# Shaping a minibinder against an SseB N-terminal domain protein

A tyrosine on one of the target's strands offers a binder both an aromatic ring and a hydroxyl group for hydrogen bonding. The target is an SseB protein N-terminal domain-containing protein from Microbacteriaceae, and the binder is a 66-residue miniprotein.

Target sequence: MRREVIVPPALYLPLVSDPEGRGQLAVVQKLVDGRRGLLAYTALDRLADACGREQPWMLLMTSELDRIRQMQPFDVVAFDLDIPPQSRRGGRLG

Starting binder sequence: GIPYEYDRPGFESEEELLRFNLEDAEENLARVRRMPPSRLRDRKRRALEAAIRELRRRLAEVRRAQ

Predicted starting complex, target first:
């Protein structure tokens, strides 16, 4: 299917701590089809519902996604993806 | 370009999406402004203010094109 997707200008990205460096990283997960998916949310309450109420986040303009891709390679942006409860700890990812 | 996928029903028009995005950002800016002062709070406030300016600009453009 090749239907064009209407893309929001601003996105909420969940952030996790970099285990090997200073700072925070966007979340890139392997999807069921094997692609690397960048997690992004169209509203903060959707992020909170999926990732947890204490999940760190940032707001990113969609025009800045290529910068994120250069730092953290991904194949697709997954909007509003639901996260299984077993993938969360203490009301947040990872 | 970058492929995008929604896990939920998407938006039917650019105007609908812009209104949704703007209303959410405005609501979140109000909440962030009520947070205690901190560098993190200030970074979030500035990002939301910038996004709201751009969203308002783009919504006005879409409405003029109708």

In the starting model, the binder's first helix hydrogen-bonds to that tyrosine, Tyr12. Its second helix lies against target Trp57, Leu59 and Met61, while its short strand pairs with the backbone of target Val77 and Phe79. Every structure and outcome here is computed, and none is measured.

Each variant mutates the best design so far and is compared with it.

## 1. p.Asn28Gln

Binder Asn28, in the first helix, hydrogen-bonds to target Tyr12 and touches Leu44. Glutamine here ranks lower. It keeps the Leu44 contact but loses the hydrogen bond, perhaps because its extra methylene carries the amide out of position.

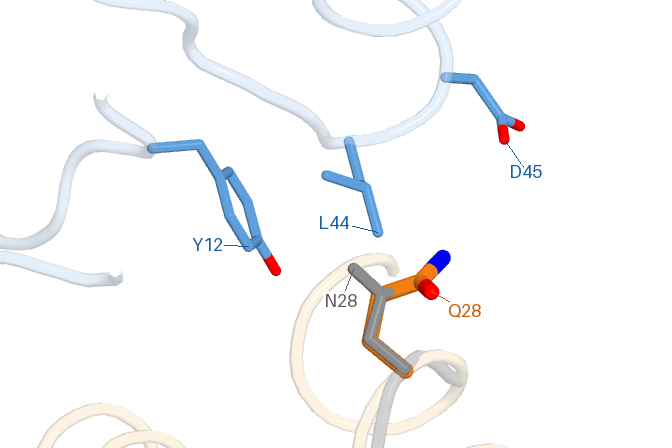
The p.Asn28Gln mutation, with the old side chain in gray, the new one in orange, and target Tyr12, Leu44 and Asp45 in blue. Throughout, dashed lines are the polar contacts of just the one model drawn; some don't hold up in repeat predictions, and the text doesn't count them.

## 2. p.Asp7Leu

Just beyond the binder's strand, Asp7 makes a backbone hydrogen bond with target Phe79 and rests against Leu81. Leucine is predicted to weaken binding. Only the backbone bond survives, suggesting that the hydrophobic side chain finds no partner from this loop.

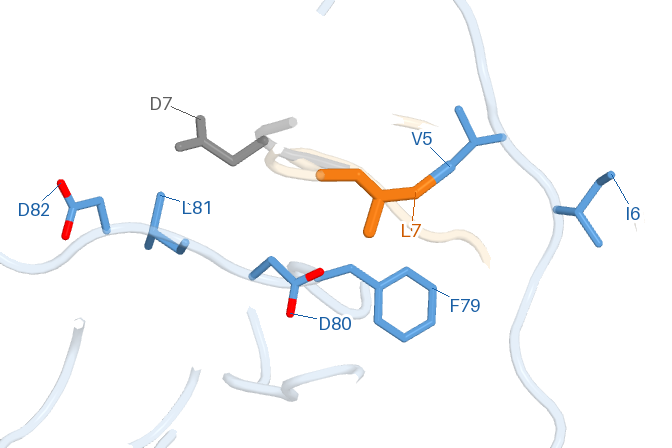
The p.Asp7Leu mutation near target Phe79, Asp80, Leu81 and Asp82.

## 3. p.Leu18Ala and p.Asn21Tyr

In the binder's first helix, Leu18 touches target Pro9, and Asn21 hydrogen-bonds to the backbone of target Ala10. The double mutant greatly underperforms in silico and cannot be placed reliably on the target. Lost leucine packing or a poorly accommodated tyrosine could be responsible, but the two effects cannot be separated.

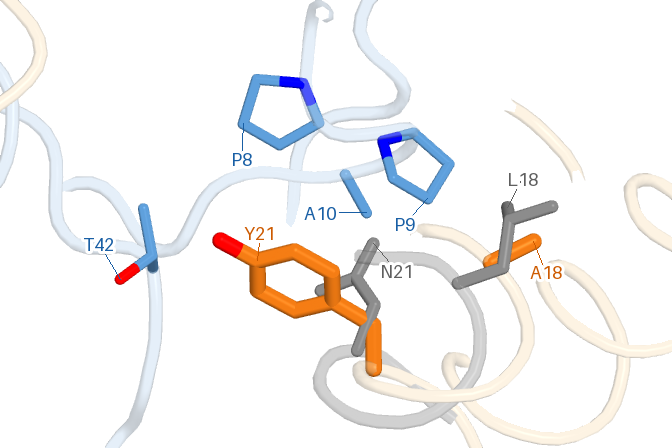
The p.Leu18Ala and p.Asn21Tyr mutations with target Pro8, Pro9, Ala10 and Thr42.

## 4. p.Asn28Gln and p.Lys44Ala

Binder Asn28 contacts target Tyr12 and Leu44, while Lys44, in the binder's second helix, lies against target Trp57. Mutating both is predicted to diminish binding sharply, and no dependable complex emerges. Since glutamine alone costs less, removing the lysine's long chain from the tryptophan probably adds to the loss.

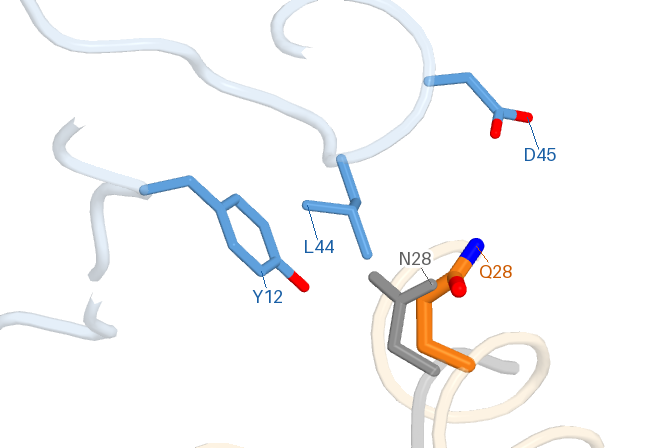
The p.Asn28Gln mutation beside target Tyr12, Leu44 and Asp45.

## 5. p.Pro3Asp and p.Asp7Gly

Pro3, in the binder's strand, touches target Val76 and pairs with the Val77 backbone. Binder Asp7 contacts target Phe79 and Leu81. This variant ranks higher, and both mutations are carried forward.

The backbone bonds and Val76 contact persist while the Leu81 contact disappears, so contacts do not explain the gain. Greater backbone freedom may help, though neither mutation can be credited alone.

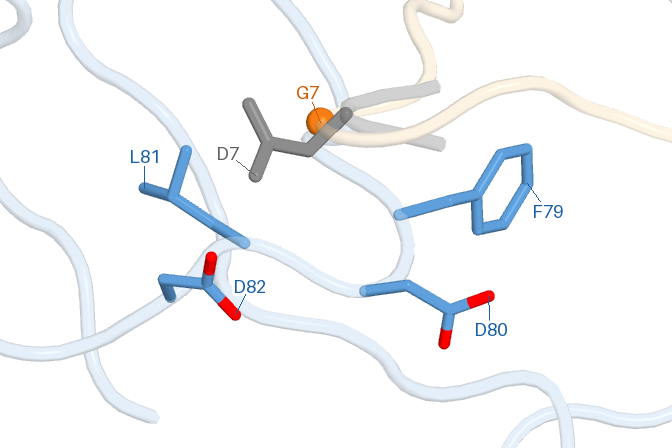
The p.Asp7Gly mutation with target Phe79, Asp80, Leu81 and Asp82.

## 6. p.Leu48Met

Leu48, in the binder's second helix, sits against target Leu59. Methionine underperforms in silico. It still reaches Leu59, but neighbouring binder Ala47 no longer does. A flexible, unbranched chain may support this patch less well.

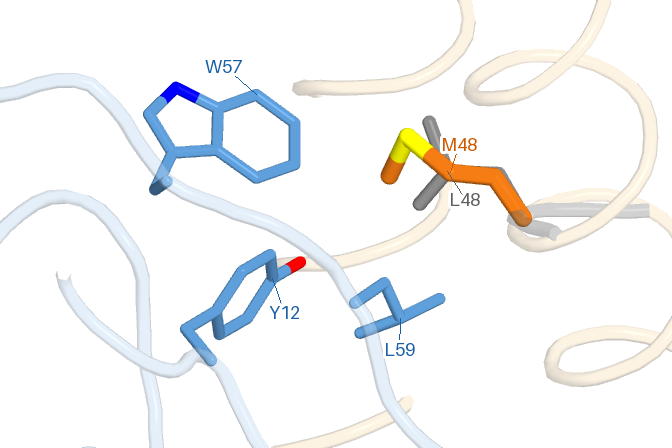
The p.Leu48Met mutation facing target Tyr12, Trp57 and Leu59.

## 7. p.Arg8Glu

Binder loop residue Arg8 touches target Asp80 and forms a salt bridge with Asp82, although it also lies against the positive Arg46. Reversing its charge is predicted to weaken binding. Glutamate loses the bridge and only grazes target Phe79 and Asp80. Attraction to the aspartates apparently matters more than repulsion from Arg46.

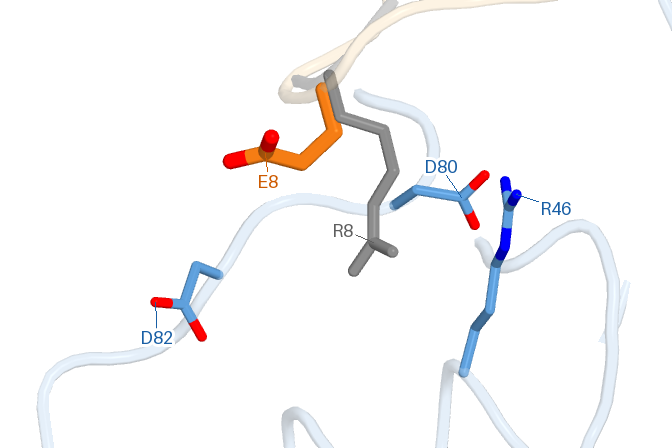
The p.Arg8Glu mutation among target Arg46, Asp80 and Asp82.

## 8. p.Leu48Tyr

Binder Leu48, whose one target partner is Leu59, now becomes tyrosine. The mutation is predicted to strengthen binding and is retained.

The new ring contacts target Tyr12, Trp57 and Leu59, and the residue hydrogen-bonds to Tyr12. Binder Asn28 loses its own bond to Tyr12, and binder Asn21 loses one to the target's Thr42 backbone. Broader aromatic packing and the new bond likely outweigh these losses.

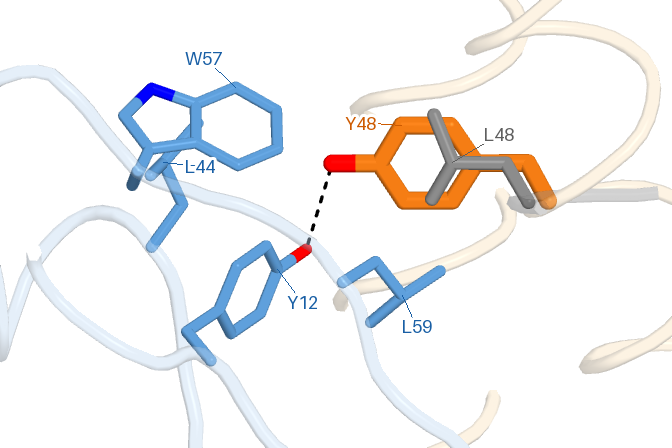
The p.Leu48Tyr mutation with target Tyr12, Leu44, Trp57 and Leu59.

## 9. p.Ala51Lys

Ala51, in the binder's second helix, makes only glancing contact with target Ala10, Leu59 and Met61. The lysine variant ranks far lower, leaving its bound position uncertain. A long, charged chain probably fits poorly where the helix approaches this hydrophobic surface. Light contact need not mean spare room.

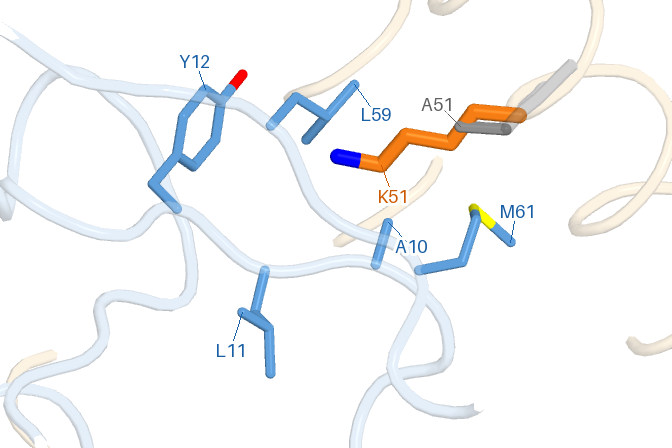
The p.Ala51Lys mutation, laid onto the earlier design's pose, near target Ala10, Leu59 and Met61.

## 10. p.Asn21Phe

Binder Asn21 reaches from the first helix to hydrogen-bond with the backbone of target Ala10. The phenylalanine variant outperforms the best design so far in silico and takes its place.

The ring gives up that bond but touches target Pro8, Ala10, Leu11, Tyr12, Thr42 and Leu59. Filling this largely nonpolar pocket is the likely benefit. Tyrosine in variant 3 differs by just a hydroxyl, but it comes with p.Leu18Ala in an earlier design, so the comparison does not isolate that group.

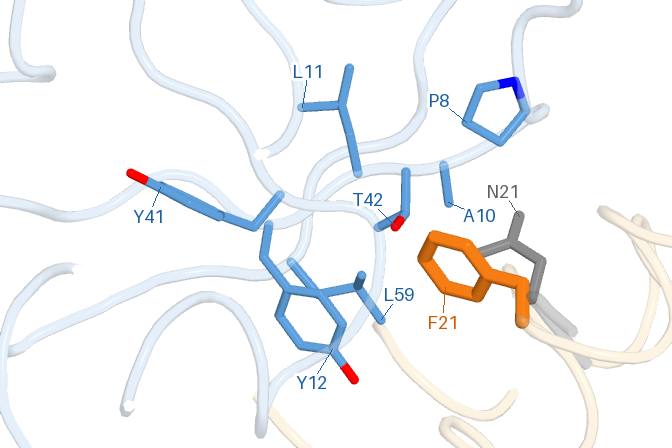
The p.Asn21Phe mutation amid target Pro8, Ala10, Leu11, Tyr12, Thr42 and Leu59.

## 11. p.Asp24His

Asp24, in the binder's first helix, hydrogen-bonds to target Tyr12 and the Leu44 backbone and also touches Ala43. Histidine is predicted to weaken binding greatly. Of those contacts, only Ala43 remains. A compact carboxylate can accept both bonds at once, an arrangement the imidazole ring seems unable to reproduce.

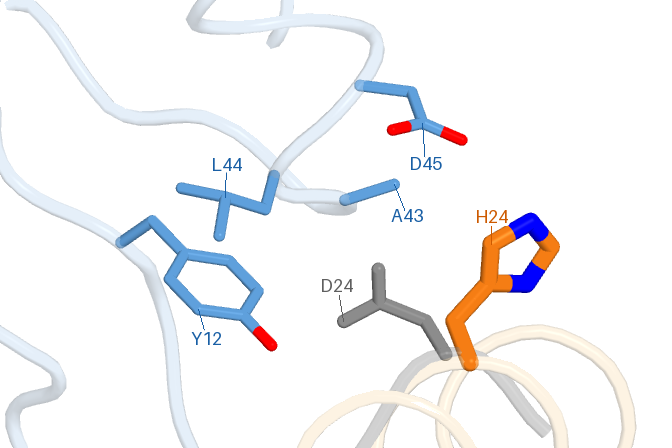
The p.Asp24His mutation beside target Tyr12, Ala43, Leu44 and Asp45.

## 12. p.Leu55His

From the second helix, binder Leu55 leans on target Pro9. With histidine, the design ranks much lower. The new residue touches both Pro9 and Ala10, but binder Phe20, Phe21 and Asp24 each lose a packing contact. The polar ring may disturb how the neighbouring helix sits.

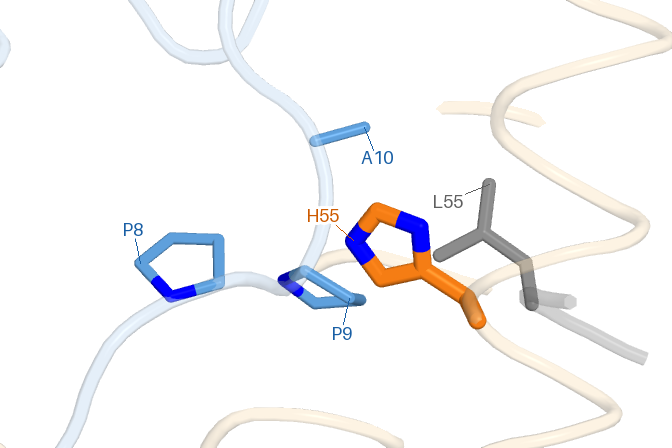
The p.Leu55His mutation next to target Pro8, Pro9 and Ala10.

## 13. p.Glu12Tyr

Binder Glu12 lies in a loop and only brushes target Arg3 and Ile6. Tyrosine underperforms in silico by a wide margin. It finds no lasting target contact, and binder Leu18 loses touch with target Pro9. Lost long-range attraction to Arg3 may contribute, but the contacts do not readily explain so large a drop.

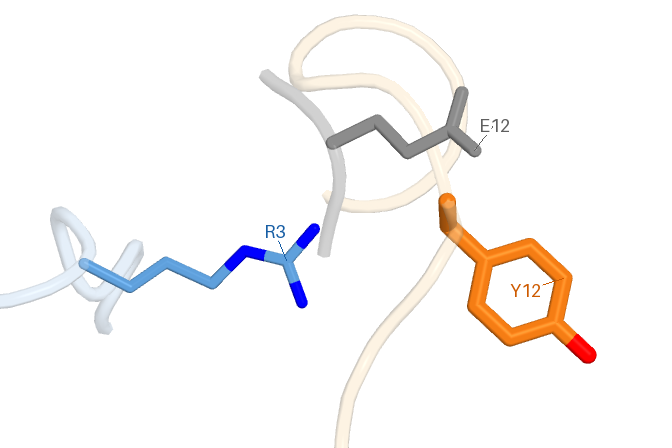
The p.Glu12Tyr mutation with target Arg3.

## 14. p.Glu14Lys

Near the start of the binder's first helix, Glu14 rests against target Ile6. Lysine is predicted to diminish binding and scarcely reaches Ile6. Beyond that lost packing, positive charge generally suits a helix's amino end less well, which may matter here.

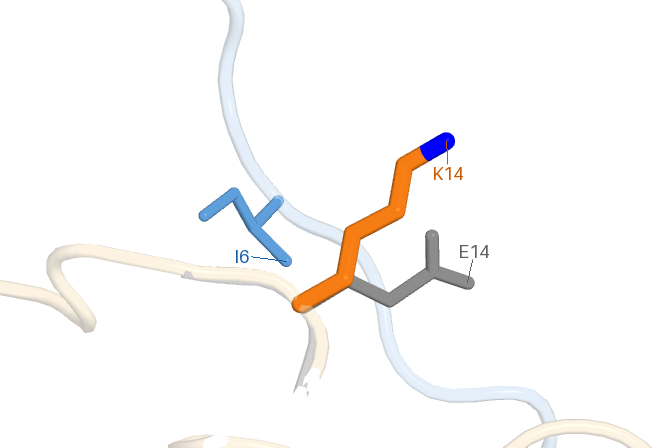
The p.Glu14Lys mutation beside target Ile6.

## 15. p.Tyr48Met

Binder Tyr48 spans target Tyr12, Trp57 and Leu59 and hydrogen-bonds to Tyr12. The methionine variant ranks lower, keeping only Leu59 among those partners. Together with variants 6 and 8, this puts tyrosine above leucine and leucine above methionine, plausibly reflecting both reach and rigidity.

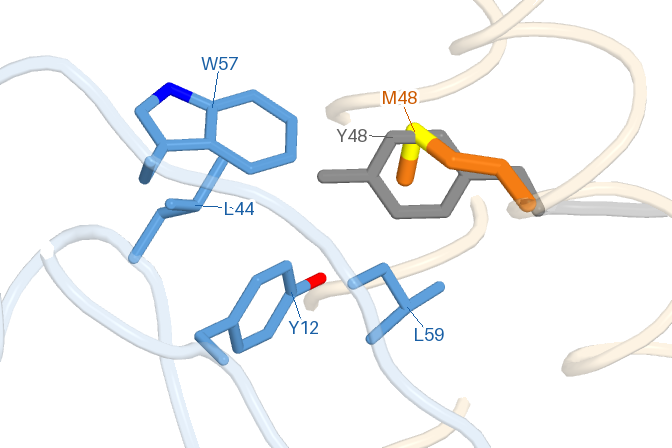
The p.Tyr48Met mutation facing target Tyr12, Leu44, Trp57 and Leu59.

## 16. p.Leu17Lys

Leu17, in the binder's first helix, covers target Ile6 and Pro8. Lysine is predicted to weaken binding severely, and the model yields no trustworthy bound arrangement. Placing a charge against this nonpolar loop is the likely cost.

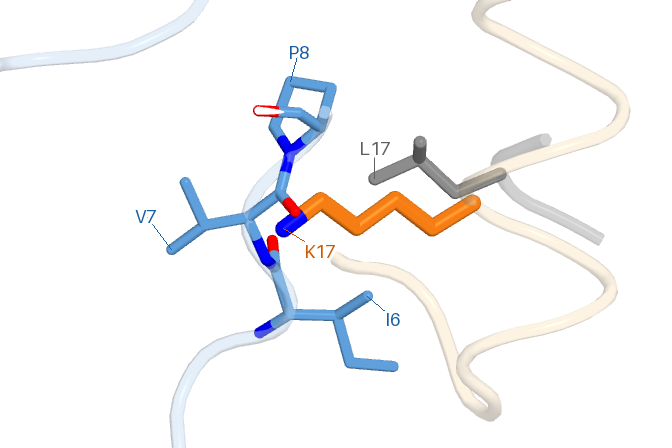
The p.Leu17Lys mutation, laid onto the earlier design's pose, near target Ile6, Val7 and Pro8.

## What the target wants from a binder

The best design overall is variant 10, which carries p.Pro3Asp, p.Asp7Gly, p.Asn21Phe and p.Leu48Tyr. It ranks far higher than the start, and its interface is predicted with confidence.

Final binder sequence: GIDYEYGRPGFESEEELLRFFLEDAEENLARVRRMPPSRLRDRKRRAYEAAIRELRRRLAEVRRAQ

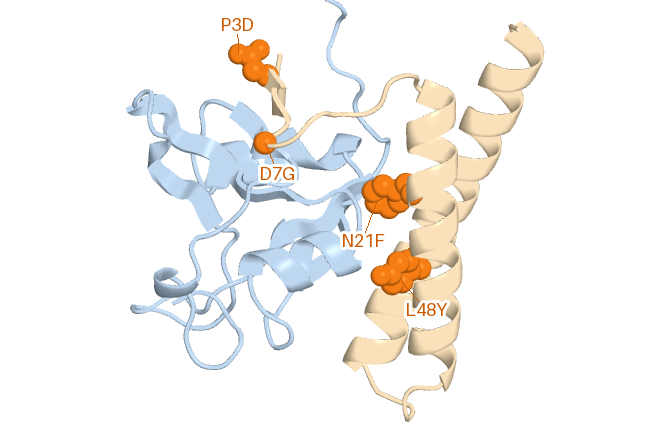
The final complex, with the target in pale blue, the binder in pale orange, and side chains that differ from the start as orange spheres.

The predictions favor surrounding target Tyr12 with three binder residues: phenylalanine at 21 to fill the adjacent pocket, tyrosine at 48 to pack and hydrogen-bond, and aspartate at 24 to link Tyr12 with the target's Leu44 backbone. Around this core, they favor leucines at binder positions 17 and 55 against the target's proline-containing loop, and a small alanine at 51.

At the edge, the preferred models keep backbone pairing with target Val77 and Phe79, with binder Asp3 and Gly7 supported only as a pair. They also retain binder Arg8 near the target's aspartates, and glutamates at binder positions 12 and 14.

The predictions disfavor lysine at binder positions 14, 17 and 51, histidine at 24 and 55, leucine at 7, glutamate at 8, tyrosine at 12, glutamine at 28 and methionine at 48. Overall, they favor aromatic bulk where it meets several target side chains, with charge kept off the nonpolar patches.